# Fitting a nanobody to a RelE/ParE family toxin

Let us begin with a methionine, an oily side chain on a helix crowded with charges. It lay in the binding site on our target, a RelE/ParE family toxin from a type II toxin-antitoxin system of Eggerthellaceae.

The target sequence was: MTGEEARPYQVLLTEGAKQTYKRIPSGKALNRIDRMLDVLDTVPDIGSVYRPLYEAATPPFELKVVYADRYGIYYRVLEEIGQVHVYYIEDQRRDPLNRFSC

The starting binder, a nanobody of 119 residues, was: QLQLVESGGGLVQPGGSLRLSCEASGFIDDDDIFYWYRQAPGKQRELVAFILSETTKTYADSVKGRFTISRDNAKNTVYLQMNSLRPEDTAIYYCVTLIREGNTKRHYWGKGTPVTVSS

Structure prediction before any mutation:
């Protein structure tokens, strides 16, 4: 996207990501996740391509990740329609083999 | 009303260093994100770095390894340490924060501090 007047992206969470979000017990963690989601609607390209250490921890398709402290936010950028789709929000202390399950 | 005031810009030779400061006058939450943006004449503004916490920071590729963002919550101040400066770092540098107000969010921008890197 080269335009100058680029619009902010619309950030959408999948139902699974919403359910994980709702189960996070810490208000401070939720605030930090919210603030990082706000970054994604403006500068979604800051994330890194997620590269899991284990094959079994591989998400079903290529995702970018950003971190709000210990929570990883895993998403794709759909440039053609100006949207960011957040697929997973996962506590990084959780066993990698149990990530990415709804 | 929140105001952001940048300082520390100036003229410096290539290879030199500058430290920019951004002081917030008004209430700032420890969880509020701060950004540094820059804009060179005739170019679009670009993100330089942002900070959520001391463990969550991000930098544009063009400044990684040379610039460091940090914050001092007790002073409501965010810093940008710029080392190994190059002529292409010449720009007006802006401090920005994003504040949630109910269901909306607003960016607050400082007035900018000019940085010129030239022989």

Every structure and every shift in binding here was computed, and none was confirmed by measurement. Numbering runs sequentially along each chain, without an antibody scheme.

That methionine was the target's Met36, which formed a hydrophobic patch with Val39 and Ile46. Around it the target offered basic Lys28, Arg32 and Arg35 and acidic Asp38, Asp41 and Asp69. A script chose substitutions in the nanobody's binding loops, CDR1 to CDR3, and each design was built on and compared with the best so far, the current lead.

## 1. Asp31Tyr

In CDR1, the binder's Asp31 formed salt bridges with target Lys28 and Arg32, and its backbone hydrogen-bonded to Arg35. The predicted binding outcome for Asp31Tyr, against the starting design, was a loss. The variant could not be placed reliably, so its contacts were unknown, but removing an acid from this basic corner was a plausible cause.

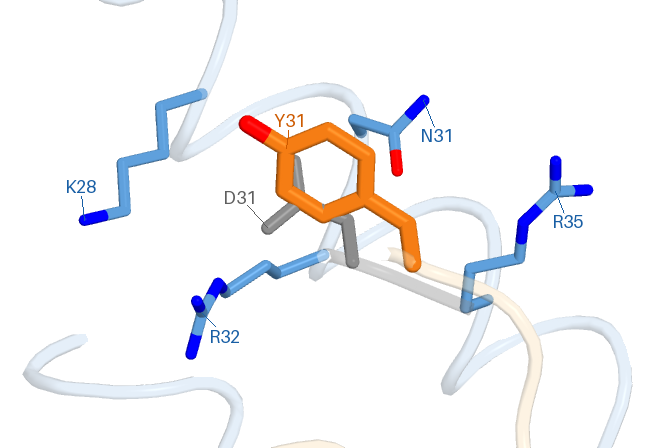
Asp31Tyr, with the old side chain in gray, the new one in orange, and target Lys28, Asn31, Arg32 and Arg35 in blue. The close-ups each come from a single predicted structure, whose polar contacts are dashed; only those that persist from model to model count as bonds in the text.

## 2. Ser53Thr

Ser53, in CDR2, hydrogen-bonded to target Asp69. Our model suggested that Ser53Thr did not affect recognition, and the lead stayed. Threonine only grazed target Arg32 and Asp69, and the binder's Thr56 also lost its hydrogen bonding to Asp69. Those bonds apparently added little, perhaps because water could replace them.

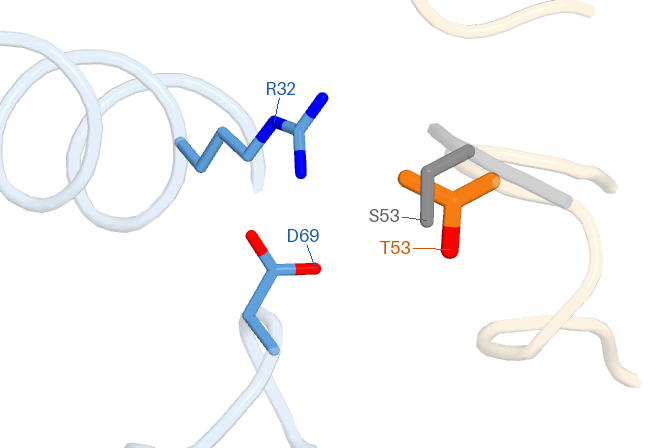
Ser53Thr beside target Arg32 and Asp69.

## 3. Thr55Leu

Further along CDR2, Thr55 scarcely reached target Asp69. Thr55Leu seemed favorable to modelled binding, and this design became the current lead. Leucine packed against Asp69, while the binder's Asp31 gained contact with target Asn31. The longer side chain probably covered surface that threonine could not.

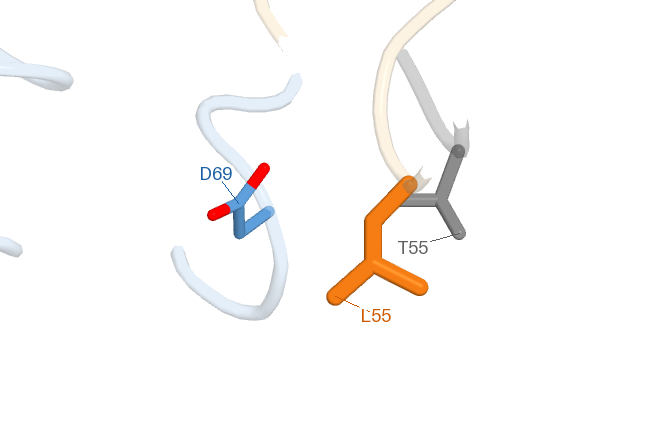
Thr55Leu beside target Asp69.

## 4. Thr58Ile

Thr58 of CDR2 had rested on target Ile46 at the start, but had no persistent contact in the current lead. With Thr58Ile, the binder was predicted to bind more strongly, and the substitution was carried forward. Isoleucine settled against Ile46, as did the binder's framework residue Leu47. Exchanging a hydroxyl for hydrocarbon likely suited this nonpolar partner.

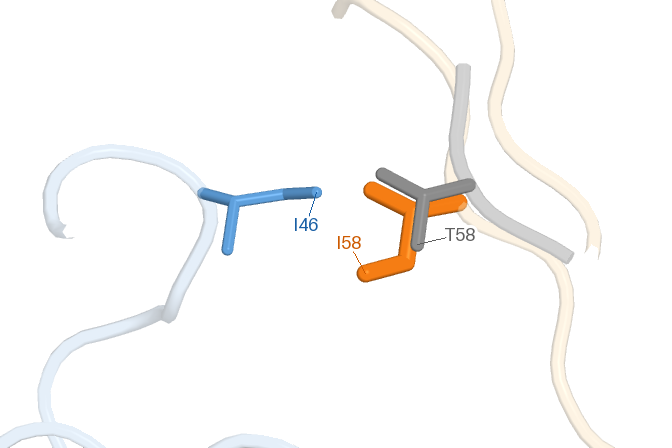
Thr58Ile beside target Ile46.

## 5. Phe50Trp

Phe50, in CDR2, lay across target Met36, Val39 and Ile46. The computed outcome for Phe50Trp, relative to the current lead, was a large loss. Tryptophan kept Met36 and Ile46 but left Val39, and the backbone of binder Asp31 lost its hydrogen bond to target Arg35. The bigger ring may have shifted the nanobody's seating.

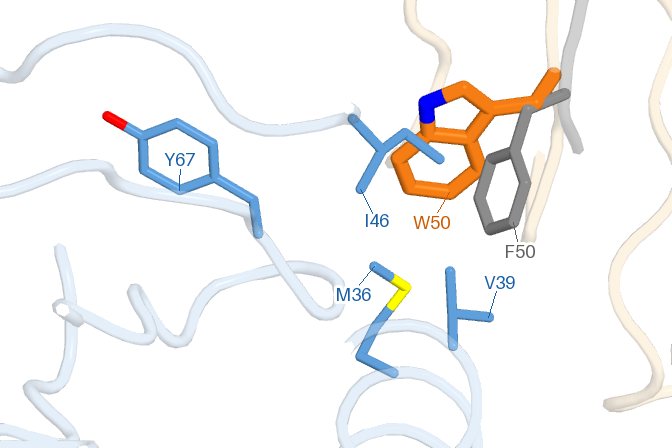
Phe50Trp among target Met36, Val39, Ile46 and Tyr67.

## 6. Ile58Arg

The binder's Ile58 packed against target Ile46. Our model suggested that Ile58Arg hindered recognition, so isoleucine stayed. Arginine hydrogen-bonded to target Ser48 and the backbone of Ile46, but gave up the packing. Polar groups must shed water to pair, and these bonds probably did not repay the lost hydrophobic contact.

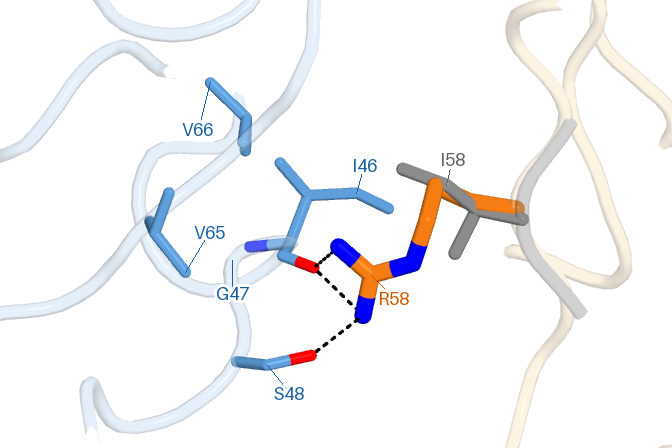
Ile58Arg with target Ile46, Gly47, Ser48, Val65 and Val66.

## 7. Lys105Tyr/Arg106His

In CDR3, Lys105 formed salt bridges with target Asp38 and Asp41, while Arg106 brushed target Gly3, Glu4 and Glu5. Lys105Tyr/Arg106His appeared inconsequential for predicted binding and was not kept. Tyrosine packed and hydrogen-bonded with target Arg7, Asp38 and Asp41, and histidine skimmed Met1 and Thr2. The new contacts may have offset the lost charge pairing, though neither substitution was tested alone.

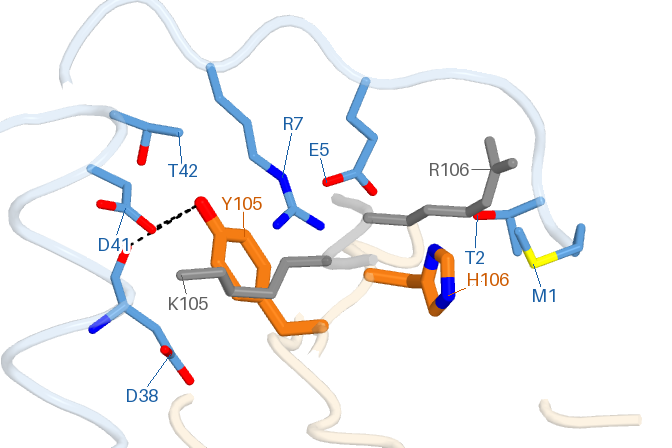
Lys105Tyr/Arg106His with target residues including Met1, Thr2, Arg7, Asp38 and Asp41.

## 8. Asp30Tyr

Asp30 of CDR1 made only glancing contact with target Lys28 and Arg32. The Asp30Tyr binder was expected to bind about as strongly as the current lead, which stood. Tyrosine found no lasting partner. Binder Asp31 lost its salt bridge to target Lys28, while the backbone of binder Leu98 gained a hydrogen bond to target Arg35, possibly an even trade.

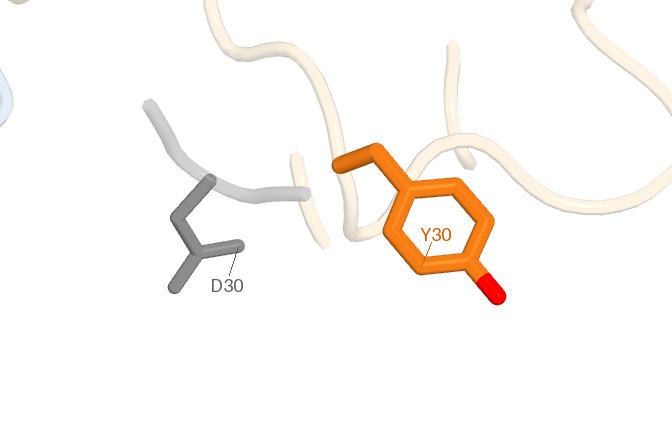
Asp30Tyr, with the old binder laid onto the new pose and no target residue near enough to draw.

## 9. Leu55Tyr

Back in CDR2, Leu55 leaned on target Asp69. The predicted outcome for Leu55Tyr was a wash, and leucine remained. Tyrosine leaned on the same residue, suggesting that the position had room for a ring but no particular use for one.

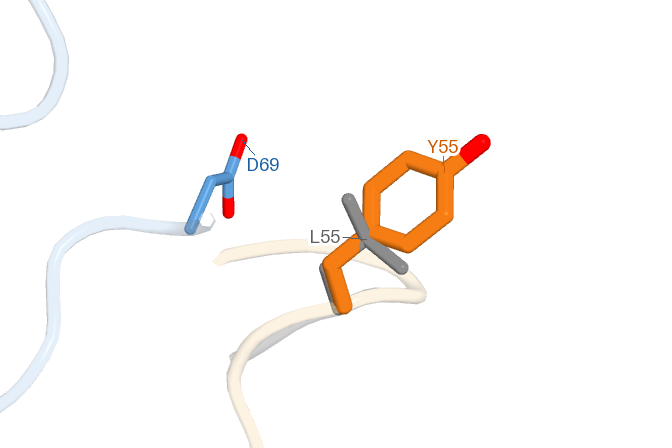
Leu55Tyr beside target Asp69.

## 10. Tyr35Trp/His107Arg

Tyr35 of CDR1 lightly touched target Val39 and Thr42, and His107 of CDR3 grazed target Gly3, Glu4 and Thr42. Our model suggested that Tyr35Trp/His107Arg left recognition about the same, and the pair was set aside. Tryptophan packed against Val39, while arginine just reached Glu4 and Thr42. Either the added packing mattered little or the substitutions offset each other.

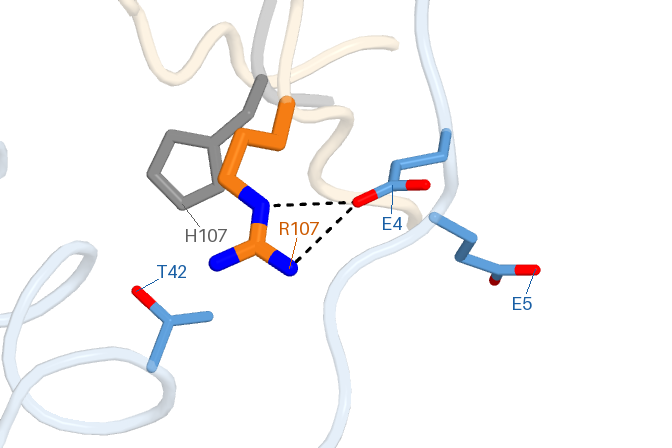
His107Arg with target Glu4, Glu5 and Thr42.

## 11. Leu55Gly

Leu55Gly removed the CDR2 side chain that rested on target Asp69. Placed in the current lead, it seemed strongly unfavorable to computed binding. No trustworthy pose emerged, so we can only infer that the missing packing, or the extra flexibility of glycine, unsettled the loop.

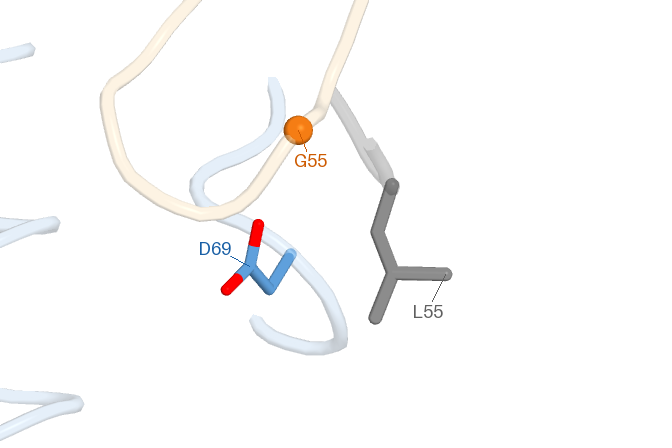
Leu55Gly beside target Asp69, with the variant laid onto the earlier design's pose.

## 12. Leu55Asp

Leu55Asp put an acid where the binder's leucine met target Asp69. This design was predicted to bind about as well as the current lead and did not replace it. Aspartate still packed against Asp69, despite their like charges. Since leucine, tyrosine and aspartate all served, reaching the target probably mattered more here than chemical type.

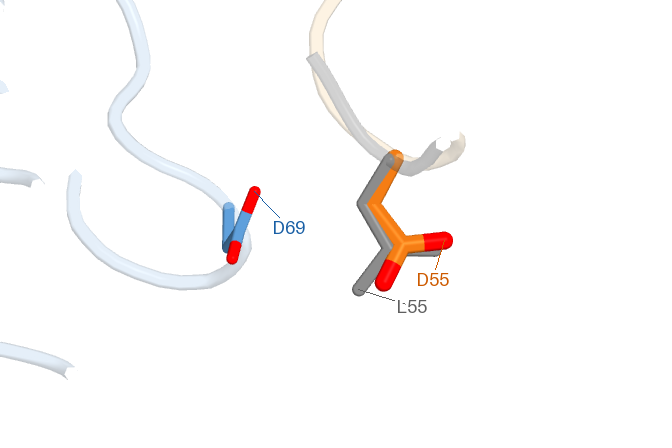
Leu55Asp beside target Asp69.

## 13. Ser53Asp/Arg106Lys

The binder's Ser53 hydrogen-bonded to target Asp69, and its Arg106 skimmed target Gly3, Glu4 and Glu5. The modelled outcome for Ser53Asp/Arg106Lys was a large loss. Aspartate gained a salt bridge to target Arg32, lysine held no stable contact, and binder Leu52 came away from target Met36 and Ala68. An acid near Asp69 may have displaced CDR2, but the effects of the two substitutions could not be separated.

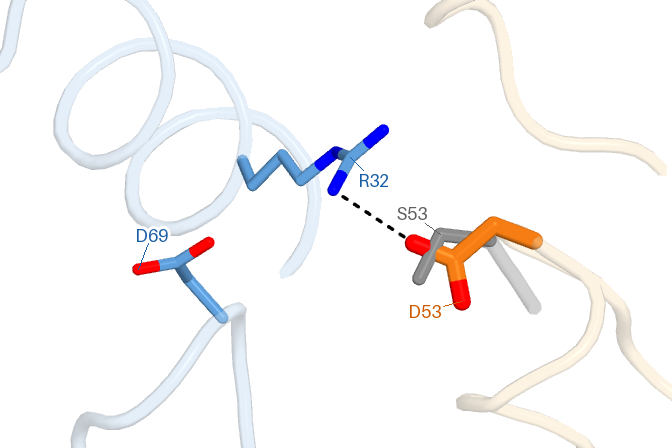
Ser53Asp with target Arg32 and Asp69.

## 14. Ser53Tyr/Tyr108Thr

Here Ser53, the partner of target Asp69, changed along with Tyr108 of CDR3, which lay against target Gly3. Our model suggested that Ser53Tyr/Tyr108Thr severely hindered recognition. The resulting pose was too uncertain to read. Crowding at binder position 53, lost packing at 108, or both could have been responsible.

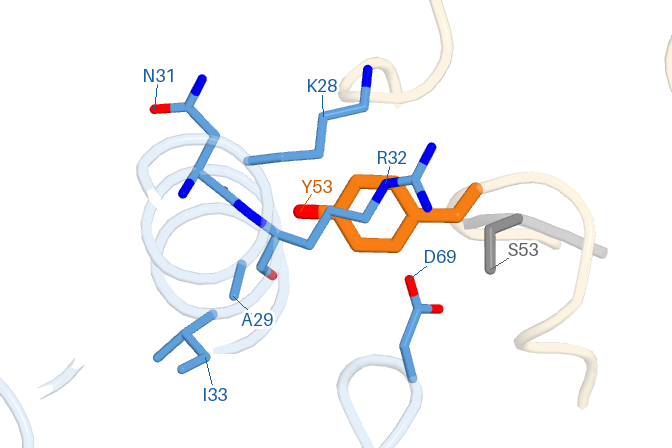
Ser53Tyr, laid onto the earlier design's pose, with target residues including Lys28, Asn31, Arg32 and Asp69.

## 15. Arg106Tyr

Arg106 of CDR3 hardly engaged target Gly3, Glu4 and Glu5. Arg106Tyr seemed to make no difference to predicted binding and was not adopted. Tyrosine packed along that stretch, while binder Asp31 lost its packing on target Arg32. Contact so near the target's N-terminus, which may be mobile, was perhaps worth little.

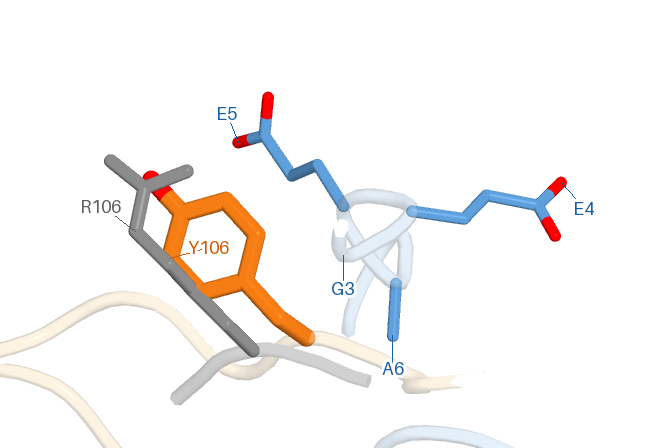
Arg106Tyr along target Gly3, Glu4, Glu5 and Ala6.

## 16. Phe50Tyr

Phe50Tyr added a hydroxyl to the CDR2 ring covering target Met36, Val39 and Ile46. This binder was computed to bind more weakly than the current lead. Like tryptophan, tyrosine lost Val39, and binder Ile58 also slipped off Ile46. Packing appeared elsewhere, including binder Thr56 on target Tyr67, but the hydroxyl probably fitted poorly into the oily patch.

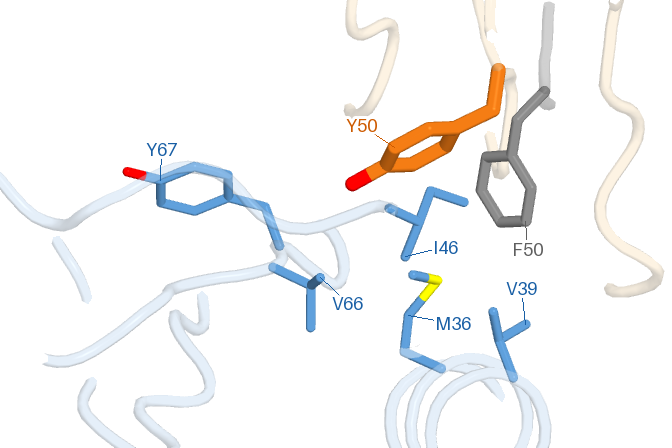
Phe50Tyr among target Met36, Val39, Ile46, Val66 and Tyr67.

## 17. Phe50Asn

Phe50Asn exchanged that same ring, over target Met36, Val39 and Ile46, for a small amide. The predicted outcome against the current lead was a heavy loss. Asparagine missed Met36 and only brushed Val39 and Ile46. It was presumably too short and too polar to cover the patch.

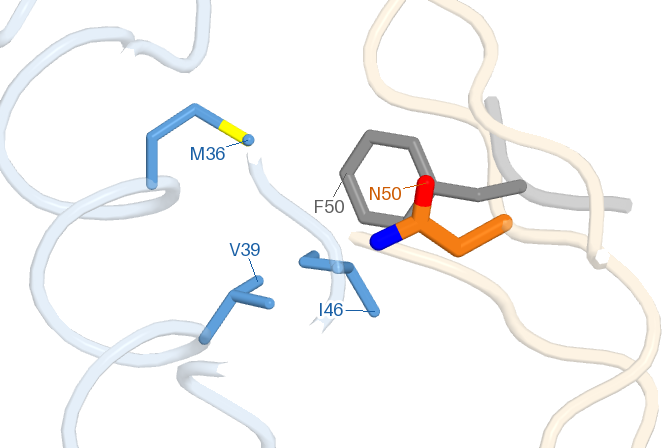
Phe50Asn with target Met36, Val39 and Ile46.

## 18. Asp30Lys/Leu52Ile

Asp30 of CDR1 grazed target Lys28 and Arg32, while Leu52 of CDR2 nestled among target Arg32, Arg35, Met36 and Ala68. Our model suggested that Asp30Lys/Leu52Ile greatly impaired recognition. Isoleucine kept only Arg35 and Met36, lysine had no regular partner, and binder Asp31 lost its salt bridge to Lys28. Branching nearer the backbone at 52 and a positive charge near basic target residues were both plausible causes.

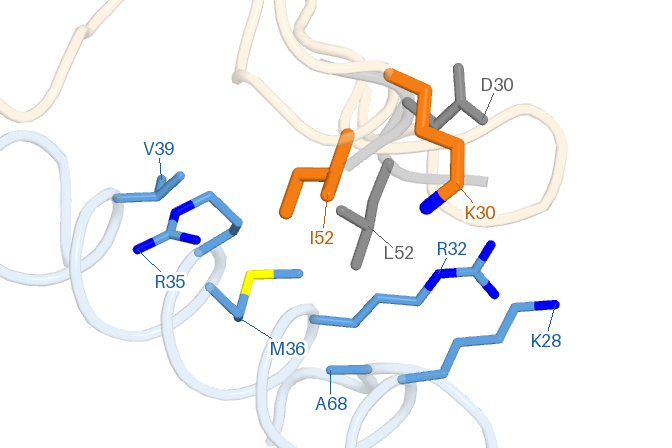
Asp30Lys/Leu52Ile with target Lys28, Arg32, Arg35, Met36, Val39 and Ala68.

## 19. Asp32Ser/Ile33Val

In CDR1, Asp32 formed a salt bridge with target Arg35, and Ile33 packed against target Val39. Asp32Ser/Ile33Val appeared favorable to predicted binding, and this design became the current lead. Valine stayed on Val39, serine made no consistent contact, and the backbone of binder Asp31 lost its hydrogen bond to Arg35. The contacts did not explain the gain, and neither substitution could take the credit alone.

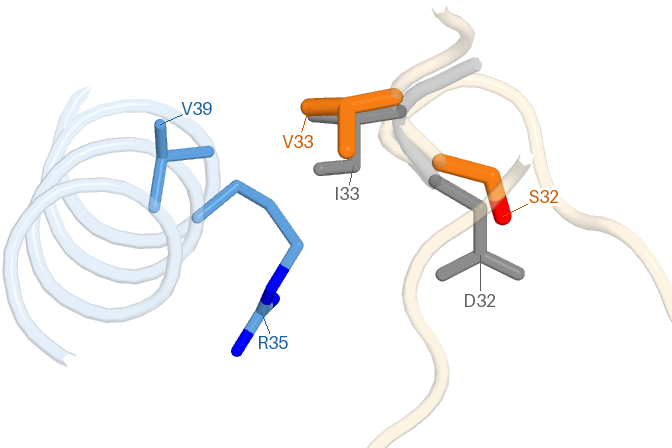
Asp32Ser/Ile33Val with target Arg35 and Val39.

## What this target wants from a binder

The best design overall was: QLQLVESGGGLVQPGGSLRLSCEASGFIDDDSVFYWYRQAPGKQRELVAFILSELTKIYADSVKGRFTISRDNAKNTVYLQMNSLRPEDTAIYYCVTLIREGNTKRHYWGKGTPVTVSS

It carried Asp32Ser/Ile33Val/Thr55Leu/Thr58Ile, had a confidently modelled interface, and was predicted to bind far better than the starting nanobody.

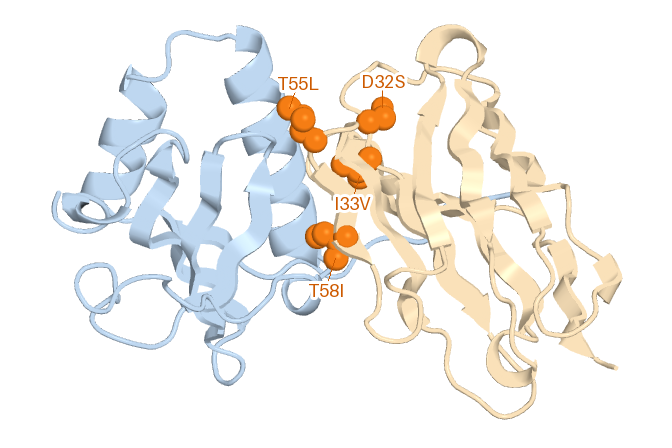
The whole final complex, with the target in pale blue, the binder in pale orange and the substituted side chains as orange spheres.

So what should we take away? Above all, the predictions favored a close nonpolar fit over target Met36, Val39 and Ile46. That meant phenylalanine at binder position 50 and isoleucine at 58, with Leu52 packed alongside. Position 55 needed a side chain able to rest on target Asp69, and several kinds would do.

Around that center, the predictions favored keeping binder Asp31 opposite target Lys28 and Arg32, and taking Ser32 and Val33 together. Serine or threonine served at 53. In CDR3, Arg100 and Lys105 paired with the target's acids, although substitutions at 105 to 107 were mostly tolerated.

The predictions argued against a larger or more polar residue at binder position 50, arginine at 58, glycine at 55 and tyrosine at 31. They also cast doubt on a bulky or acidic residue at 53 and on Asp30Lys/Leu52Ile, though that evidence came from paired substitutions. On this target, they favored preserving hydrophobic packing over trading it for new hydrogen bonds or salt bridges.